# Fitting an antibody to an acidic site on a DUF6894 protein

A surface that mixes carboxylates with hydrophobic side chains poses a chemical problem: a binder must cover the nonpolar groups without stripping water from nearby charges and leaving them unpaired. Such a site, spread over helix, strand and loop, was presented to an antibody Fv by a DUF6894 family protein from Brevundimonas. All structures and changes in binding described here were computed, and none was measured.

Target: MPRYFFRLRDGEVIRDEDGEDLADNDAACAVALEVFTETIPSRRETLMGGGDYEVMVTNADNGQVYSVTAQGRRF

Starting Fv: VH: EVQLVQSGAEVKKPGESLKISCQAFGYIFSLHKLEWIRQMPGQGLEWIGLISPIFGNINYNENFKGQATLSADKSSSTAYLQWSSLKASDTAMYFCARVSSFLEDGVIDIYWGQGTMVTVSS VL: DVVMTQTPLSLPVTPGEPASISCTSGQSLLHSNGNTYLHWYLQKPGQSPKLLIYKVSNRASGVPDRFSGSGSGTDFTLKISRVEAEDVGVYFCSQRGRNSQTFGQGTKLEIK

Residues are numbered sequentially along each chain, and the antibody's are marked heavy or light. At the start, heavy Ile28, Leu31 and Ile54 lay against the target's helix, while heavy Phe55 and Phe102 reached target Phe6. Heavy Lys33, heavy Lys74 and light Lys55 formed salt bridges with target Glu20, Glu34 and Glu17, respectively. Each mutant was made from the running best, initially this Fv, and compared with it.

1. Heavy Phe55→Leu + light Asn35→Pro left predicted binding about the same. In CDR-H2, leucine kept the ring's contacts with target Glu20 and Val31 but exchanged Phe6 for Leu22. In CDR-L1, proline gave up a marginal contact with target Glu17. The pose shifted, perhaps accommodating both changes, and the starting Fv remained the running best.

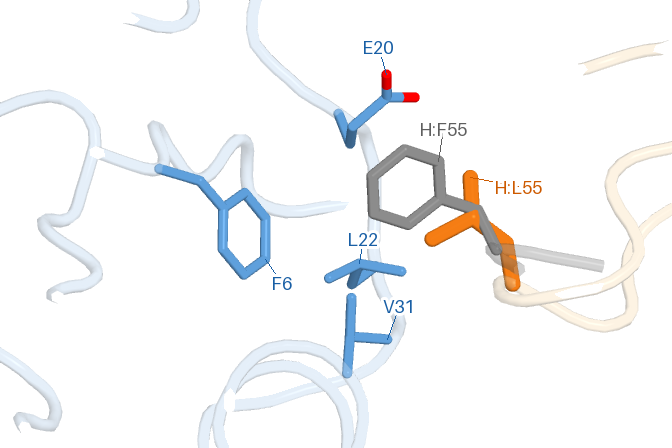
Heavy Phe55→Leu, with the old side chain gray, the new one orange, and target Phe6, Glu20, Leu22 and Val31 blue. Each close-up shows one of several predicted models, with close polar atoms joined by dashes; the text follows the consensus of the predictions, so the two can differ.

2. Heavy Phe102→Tyr + light Arg98→Pro gave a poorer predicted binder. The CDR-H3 phenylalanine had nestled among target Phe6, Leu8, Asp16 and Val35, and the CDR-L3 arginine had hydrogen-bonded to the backbone of target Asp18. The mutant could not be placed reliably. Burying a hydroxyl or removing a hydrogen-bond donor might each have been costly, but the two were not separated.

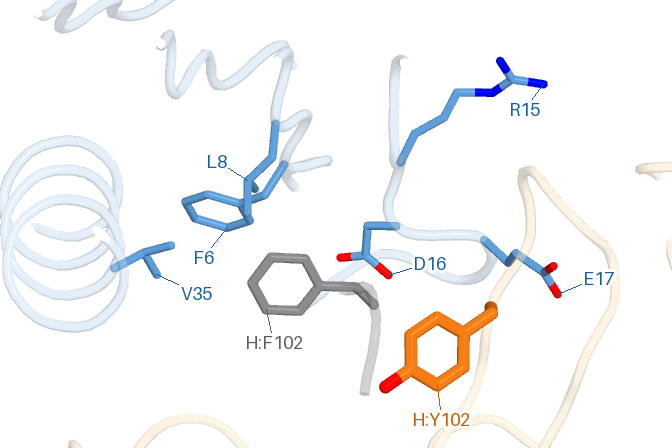
Heavy Phe102→Tyr, laid onto the earlier pose, among target Phe6, Leu8, Asp16 and Val35.

3. Heavy Ile28→Val + heavy Leu31→Tyr produced a large predicted loss. Both original CDR-H1 residues had rested against target Glu38, with the leucine also reaching Val35. No dependable pose emerged for the mutant. Valine may have been too short, or tyrosine too bulky, to fit against the helix.

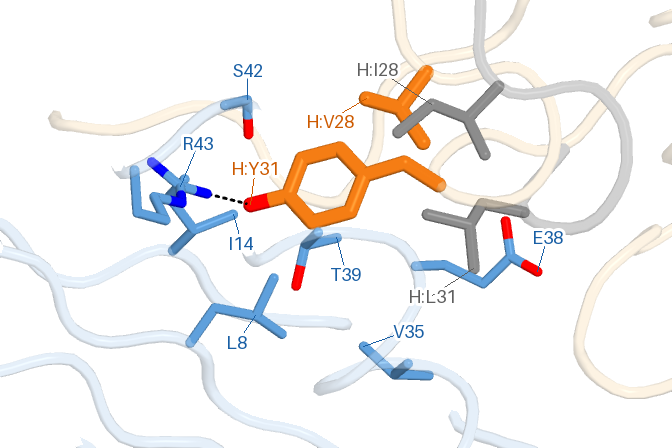
Heavy Ile28→Val + heavy Leu31→Tyr near target Val35, Glu38, Thr39 and Ser42.

4. For heavy Ile54→Gln + heavy Gly106→Asn, the predicted effect was strongly negative. The CDR-H2 isoleucine had covered target Glu34 and Val35, whereas the CDR-H3 glycine had no consistent partner. The mutant's placement was uncertain, leaving both a lost hydrophobic contact and a disturbed loop as possible causes.

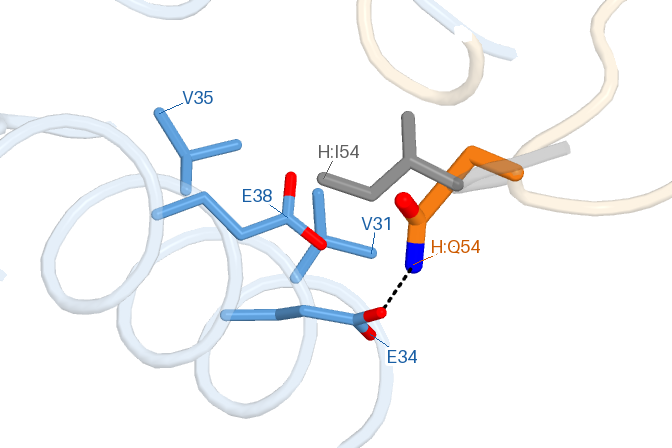
Heavy Ile54→Gln beside target Val31, Glu34, Val35 and Glu38.

5. Heavy Glu104→Lys brought a large predicted gain and became the running best. The CDR-H3 glutamate had only grazed target Ile14; lysine lay along target Glu12 and formed a salt bridge with it. Heavy Asp105 no longer sat near that carboxylate, and heavy Leu103 left target Leu8 for Glu17, gaining a main-chain hydrogen bond with target Arg15. Reversing one charge apparently turned repulsion into attraction and let the loop settle against the target's strand.

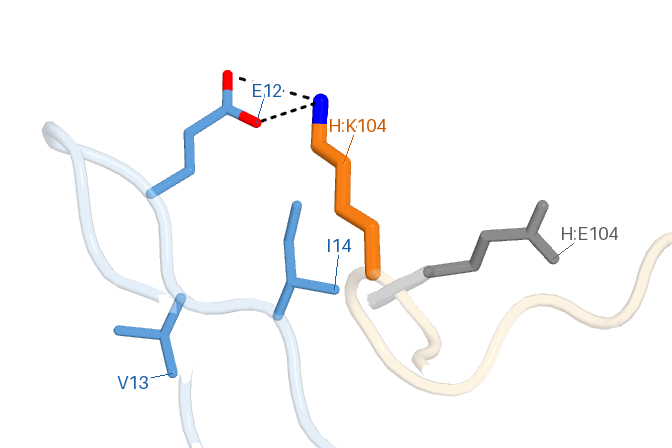
Heavy Glu104→Lys near target Glu12, Val13 and Ile14, with the old binder laid onto the new pose.

6. With heavy Lys104→Asn, predicted binding was reduced. Asparagine lost the salt bridge to target Glu12 and merely brushed Ile14 and Arg15, while heavy Phe102 lost contact with target Leu8 and Arg15. This suggested that lysine contributed something of its own, beyond removing an acid, and it was retained.

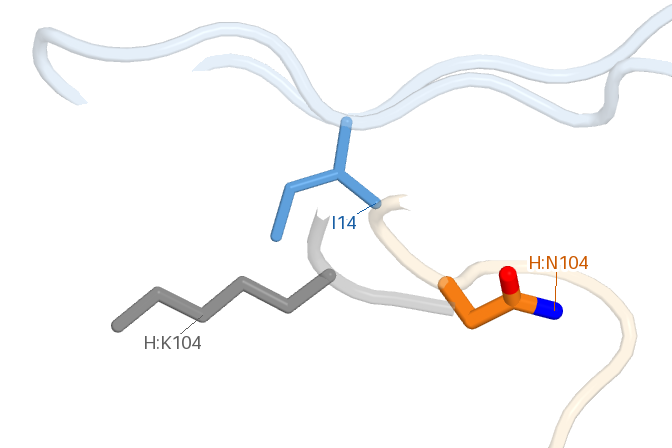
Heavy Lys104→Asn near target Ile14, with the old binder superimposed on the new pose.

7. Heavy Asn57→Gly + heavy Asp105→Tyr was expected to be a much weaker binder. Glycine removed a hydrogen bond from CDR-H2 to target Glu20, and tyrosine only traded a faint contact with target Val13 for one with Glu17. The main-chain bond from heavy Leu103 to target Arg15 also disappeared. Either mutation could have been responsible.

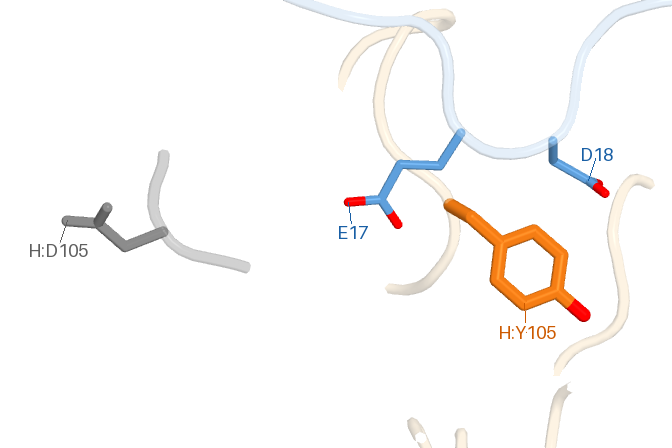
Heavy Asp105→Tyr near target Glu17 and Asp18, with the old binder laid onto the new pose.

8. Heavy Gly106→His made a far poorer predicted binder. Glycine had lightly touched target Glu17, and histidine found no lasting partner. Nearby, heavy Leu103 lost both its main-chain bond to target Arg15 and its contact with Glu17. Glycine permits tight turns and close approaches, so adding a side chain probably displaced the loop.

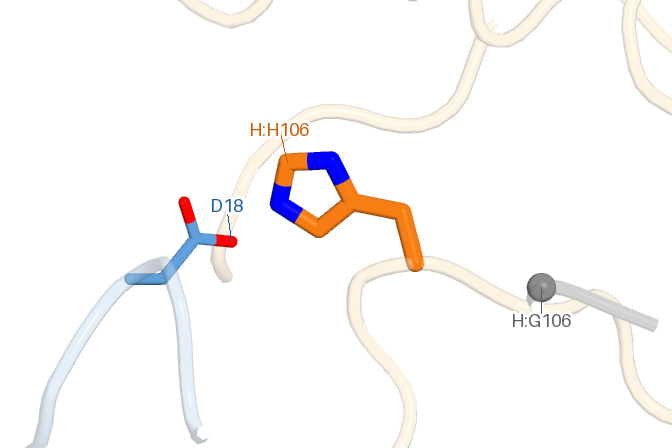
Heavy Gly106→His near target Asp18, with the old binder superimposed on the new pose.

9. Heavy Asn57→Arg + light His31→Arg improved predicted binding, and both mutations were carried forward. Hydrogen bonds to target Glu20 and Asp18, respectively, became salt bridges. The surrounding network rearranged: heavy Lys33 switched from target Glu20 to Asp18, and light Arg98 moved its salt bridge from target Asp18 to Asp21. Added positive charge seemed to suit this acidic loop, although this mutant alone could not apportion the credit.

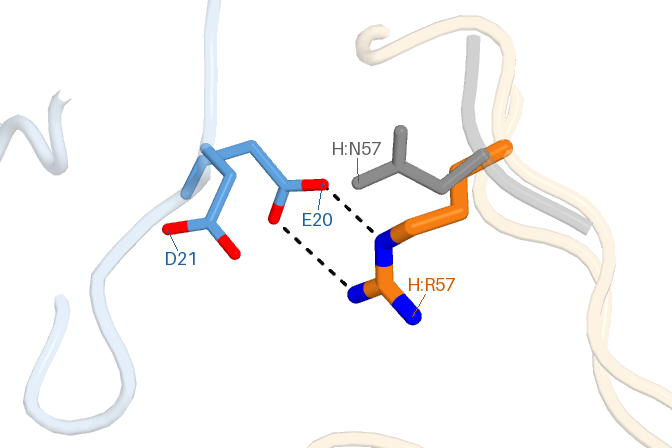
Heavy Asn57→Arg beside target Glu20 and Asp21.

10. Heavy Lys104→Asn + light Arg98→Trp led to a large predicted loss. The salt bridge to target Glu12 was again removed. Tryptophan still lay against target Arg3 and Asp18, but lacked arginine's hydrogen bonds to the Asp18 and Gly19 backbone and its salt bridge to Asp21. Any relief of repulsion from target Arg3 evidently failed to offset the combined losses.

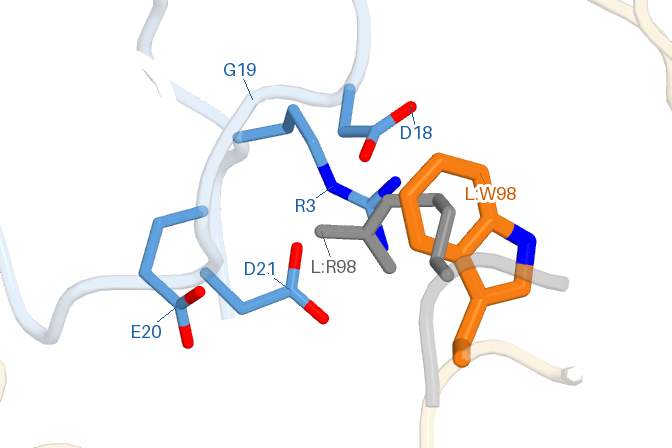
Light Arg98→Trp among target Arg3, Asp18, Gly19 and Asp21.

11. The predicted effect of heavy Leu31→Arg + heavy Gly106→His was sharply negative. Leucine had contacted target Val35 and Thr39, and glycine had skimmed Glu17; the new contacts could not be assigned with confidence. Because the histidine had been very damaging alone, the result said little about arginine at heavy position 31.

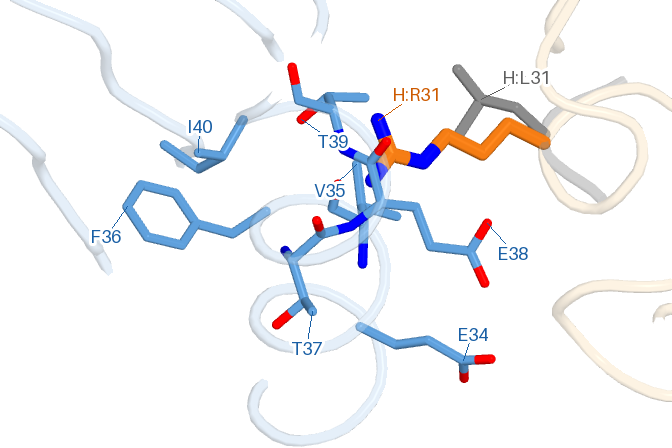
Heavy Leu31→Arg, laid onto the earlier pose, near target Glu34, Val35, Glu38 and Thr39.

12. After light Asn35→Lys, predicted binding was essentially unchanged, and asparagine was kept. A hydrogen bond to target Glu17 became a salt bridge with added side-chain contact. That carboxylate had been paired with light Lys55 in the starting Fv, so another cation may have earned no more than it cost to desolvate.

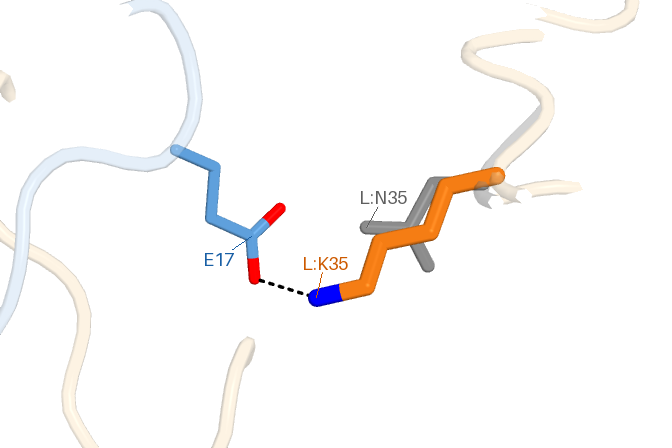
Light Asn35→Lys beside target Glu17.

13. Heavy Ser30→Thr + heavy Ser101→Thr yielded neither a predicted gain nor a loss and was not adopted. In CDR-H1, the hydrogen bond from heavy position 30 to target Glu38 faded to a glancing contact. In CDR-H3, threonine stayed, like serine, at the fringe of target Arg15, Asp16 and Glu17. The hydrogen bond appeared to be worth little.

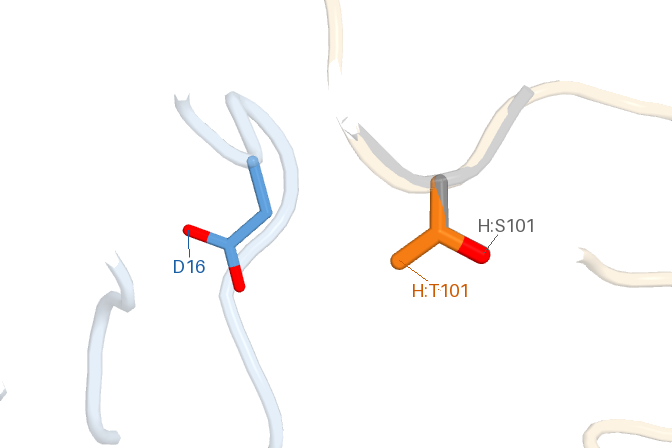
Heavy Ser101→Thr beside target Asp16.

14. Heavy Ser52→Met + heavy Leu103→Ile was a better predicted binder and became the running best. Neither residue at heavy position 52, in CDR-H2, engaged the target consistently. Isoleucine preserved leucine's main-chain bond to target Arg15 and its contact with Glu17, while heavy Ile28 lost contact with target Glu38. The contacts did not explain the gain, and neither mutation was tested alone.

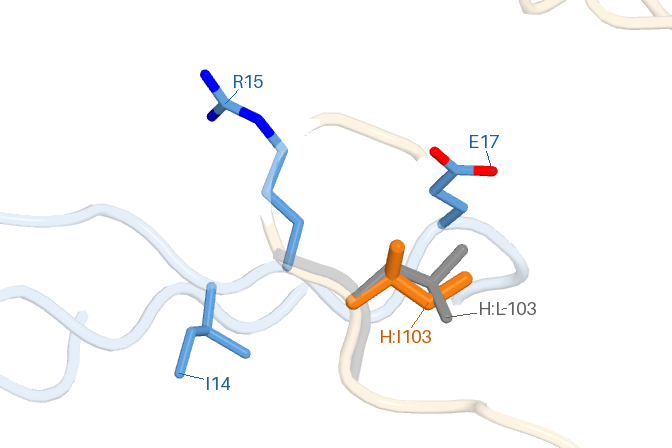
Heavy Leu103→Ile near target Ile14, Arg15 and Glu17.

15. The reversion heavy Arg57→Asn was expected to be a weaker binder. Arginine's salt bridge and close fit with target Glu20 gave way to a hydrogen bond, and light Asn35 lost its bond to target Glu17. This isolated one mutation of mutant 9 and supported keeping heavy Arg57, while leaving the value of light Arg31 open.

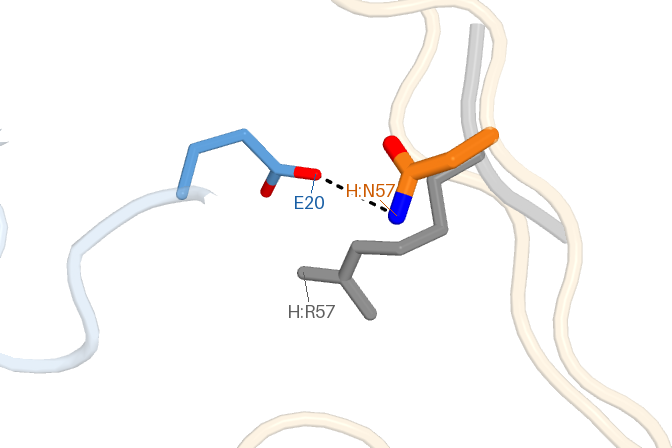
Heavy Arg57→Asn beside target Glu20.

16. Heavy Arg57→Gln + heavy Gly106→Ile greatly reduced predicted binding. Glutamine surrendered the salt bridge to target Glu20 and scarcely reached Asp21, while isoleucine lost glycine's slight contact with target Glu17. Heavy Lys33 swung back from target Asp18 to Glu20. Given mutants 8 and 15, the missing charge and the missing glycine plausibly both contributed.

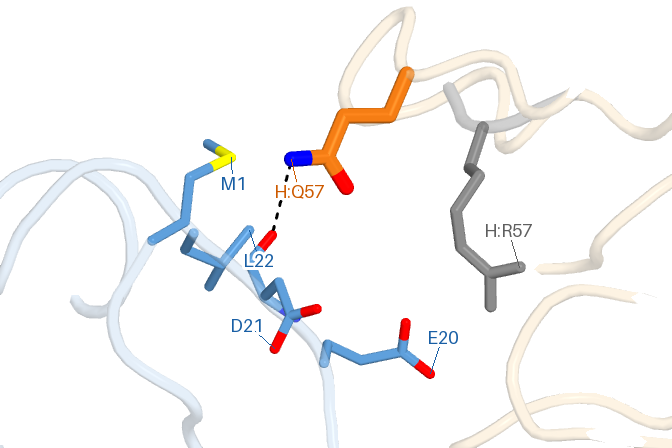
Heavy Arg57→Gln near target Met1, Glu20, Asp21 and Leu22.

17. Heavy Phe55→Thr had a roughly neutral predicted effect, so the running best stood. Threonine maintained contact with target Glu20 and Val31 but did not reach Phe6. Together with the leucine of mutant 1, this suggested that an aromatic ring was dispensable here.

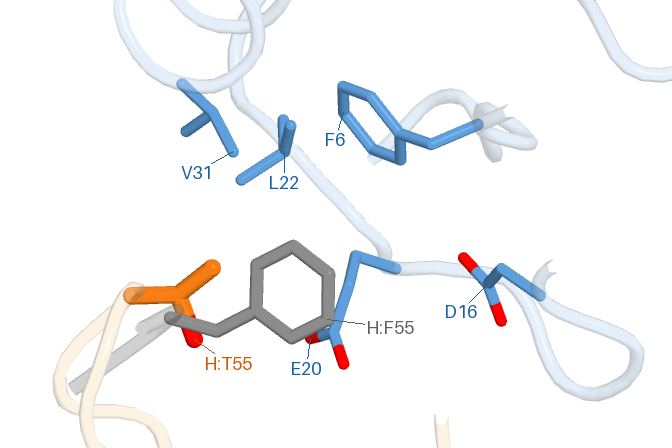
Heavy Phe55→Thr among target Phe6, Glu20, Leu22 and Val31.

The overall best was mutant 14, which carried heavy Ser52→Met + heavy Asn57→Arg + heavy Leu103→Ile + heavy Glu104→Lys + light His31→Arg. It was expected to be a much stronger binder than the starting Fv, and its interface was modelled with confidence.

Final Fv: VH: EVQLVQSGAEVKKPGESLKISCQAFGYIFSLHKLEWIRQMPGQGLEWIGLIMPIFGRINYNENFKGQATLSADKSSSTAYLQWSSLKASDTAMYFCARVSSFIKDGVIDIYWGQGTMVTVSS VL: DVVMTQTPLSLPVTPGEPASISCTSGQSLLRSNGNTYLHWYLQKPGQSPKLLIYKVSNRASGVPDRFSGSGSGTDFTLKISRVEAEDVGVYFCSQRGRNSQTFGQGTKLEIK

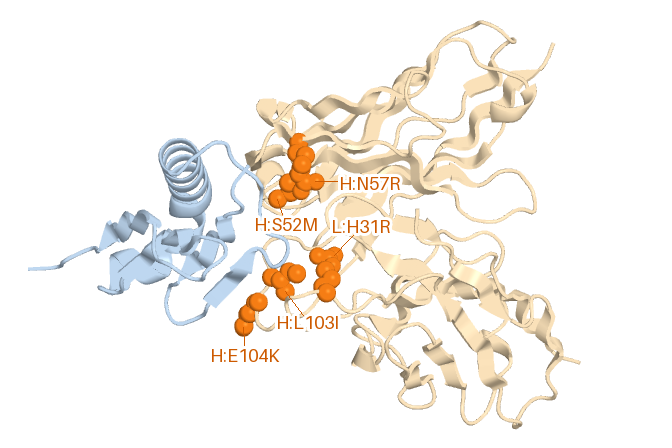
The final complex, with the target pale blue, the binder pale orange, and side chains that differ from the start as orange spheres.

Against this target, the predictions favored long, positively charged side chains placed opposite particular carboxylates. The firmest cases were heavy Lys104 at target Glu12 and heavy Arg57 at target Glu20, each of which outperformed asparagine. Light Arg31, light Arg98 and heavy Lys33 extended this network along target Asp18 to Asp21, although their separate contributions were not established. A further lysine beside target Glu17 brought no predicted benefit.

The predictions also favored a CDR-H3 that lay against the target's strand, with glycine at heavy position 106 and a main-chain bond from heavy position 103 to target Arg15. Isoleucine at 103 was favored jointly with heavy Met52. Hydrophobic heavy Leu31, Ile54 and Phe102 covered target Val35, Phe6 and Leu8, and mutants with more polar replacements fared poorly, though each carried a second mutation. Heavy position 55 accepted smaller side chains. The changes most clearly to avoid were an acid facing target Glu12, loss of the positive charge at heavy position 57 or 104, and added bulk at heavy position 106.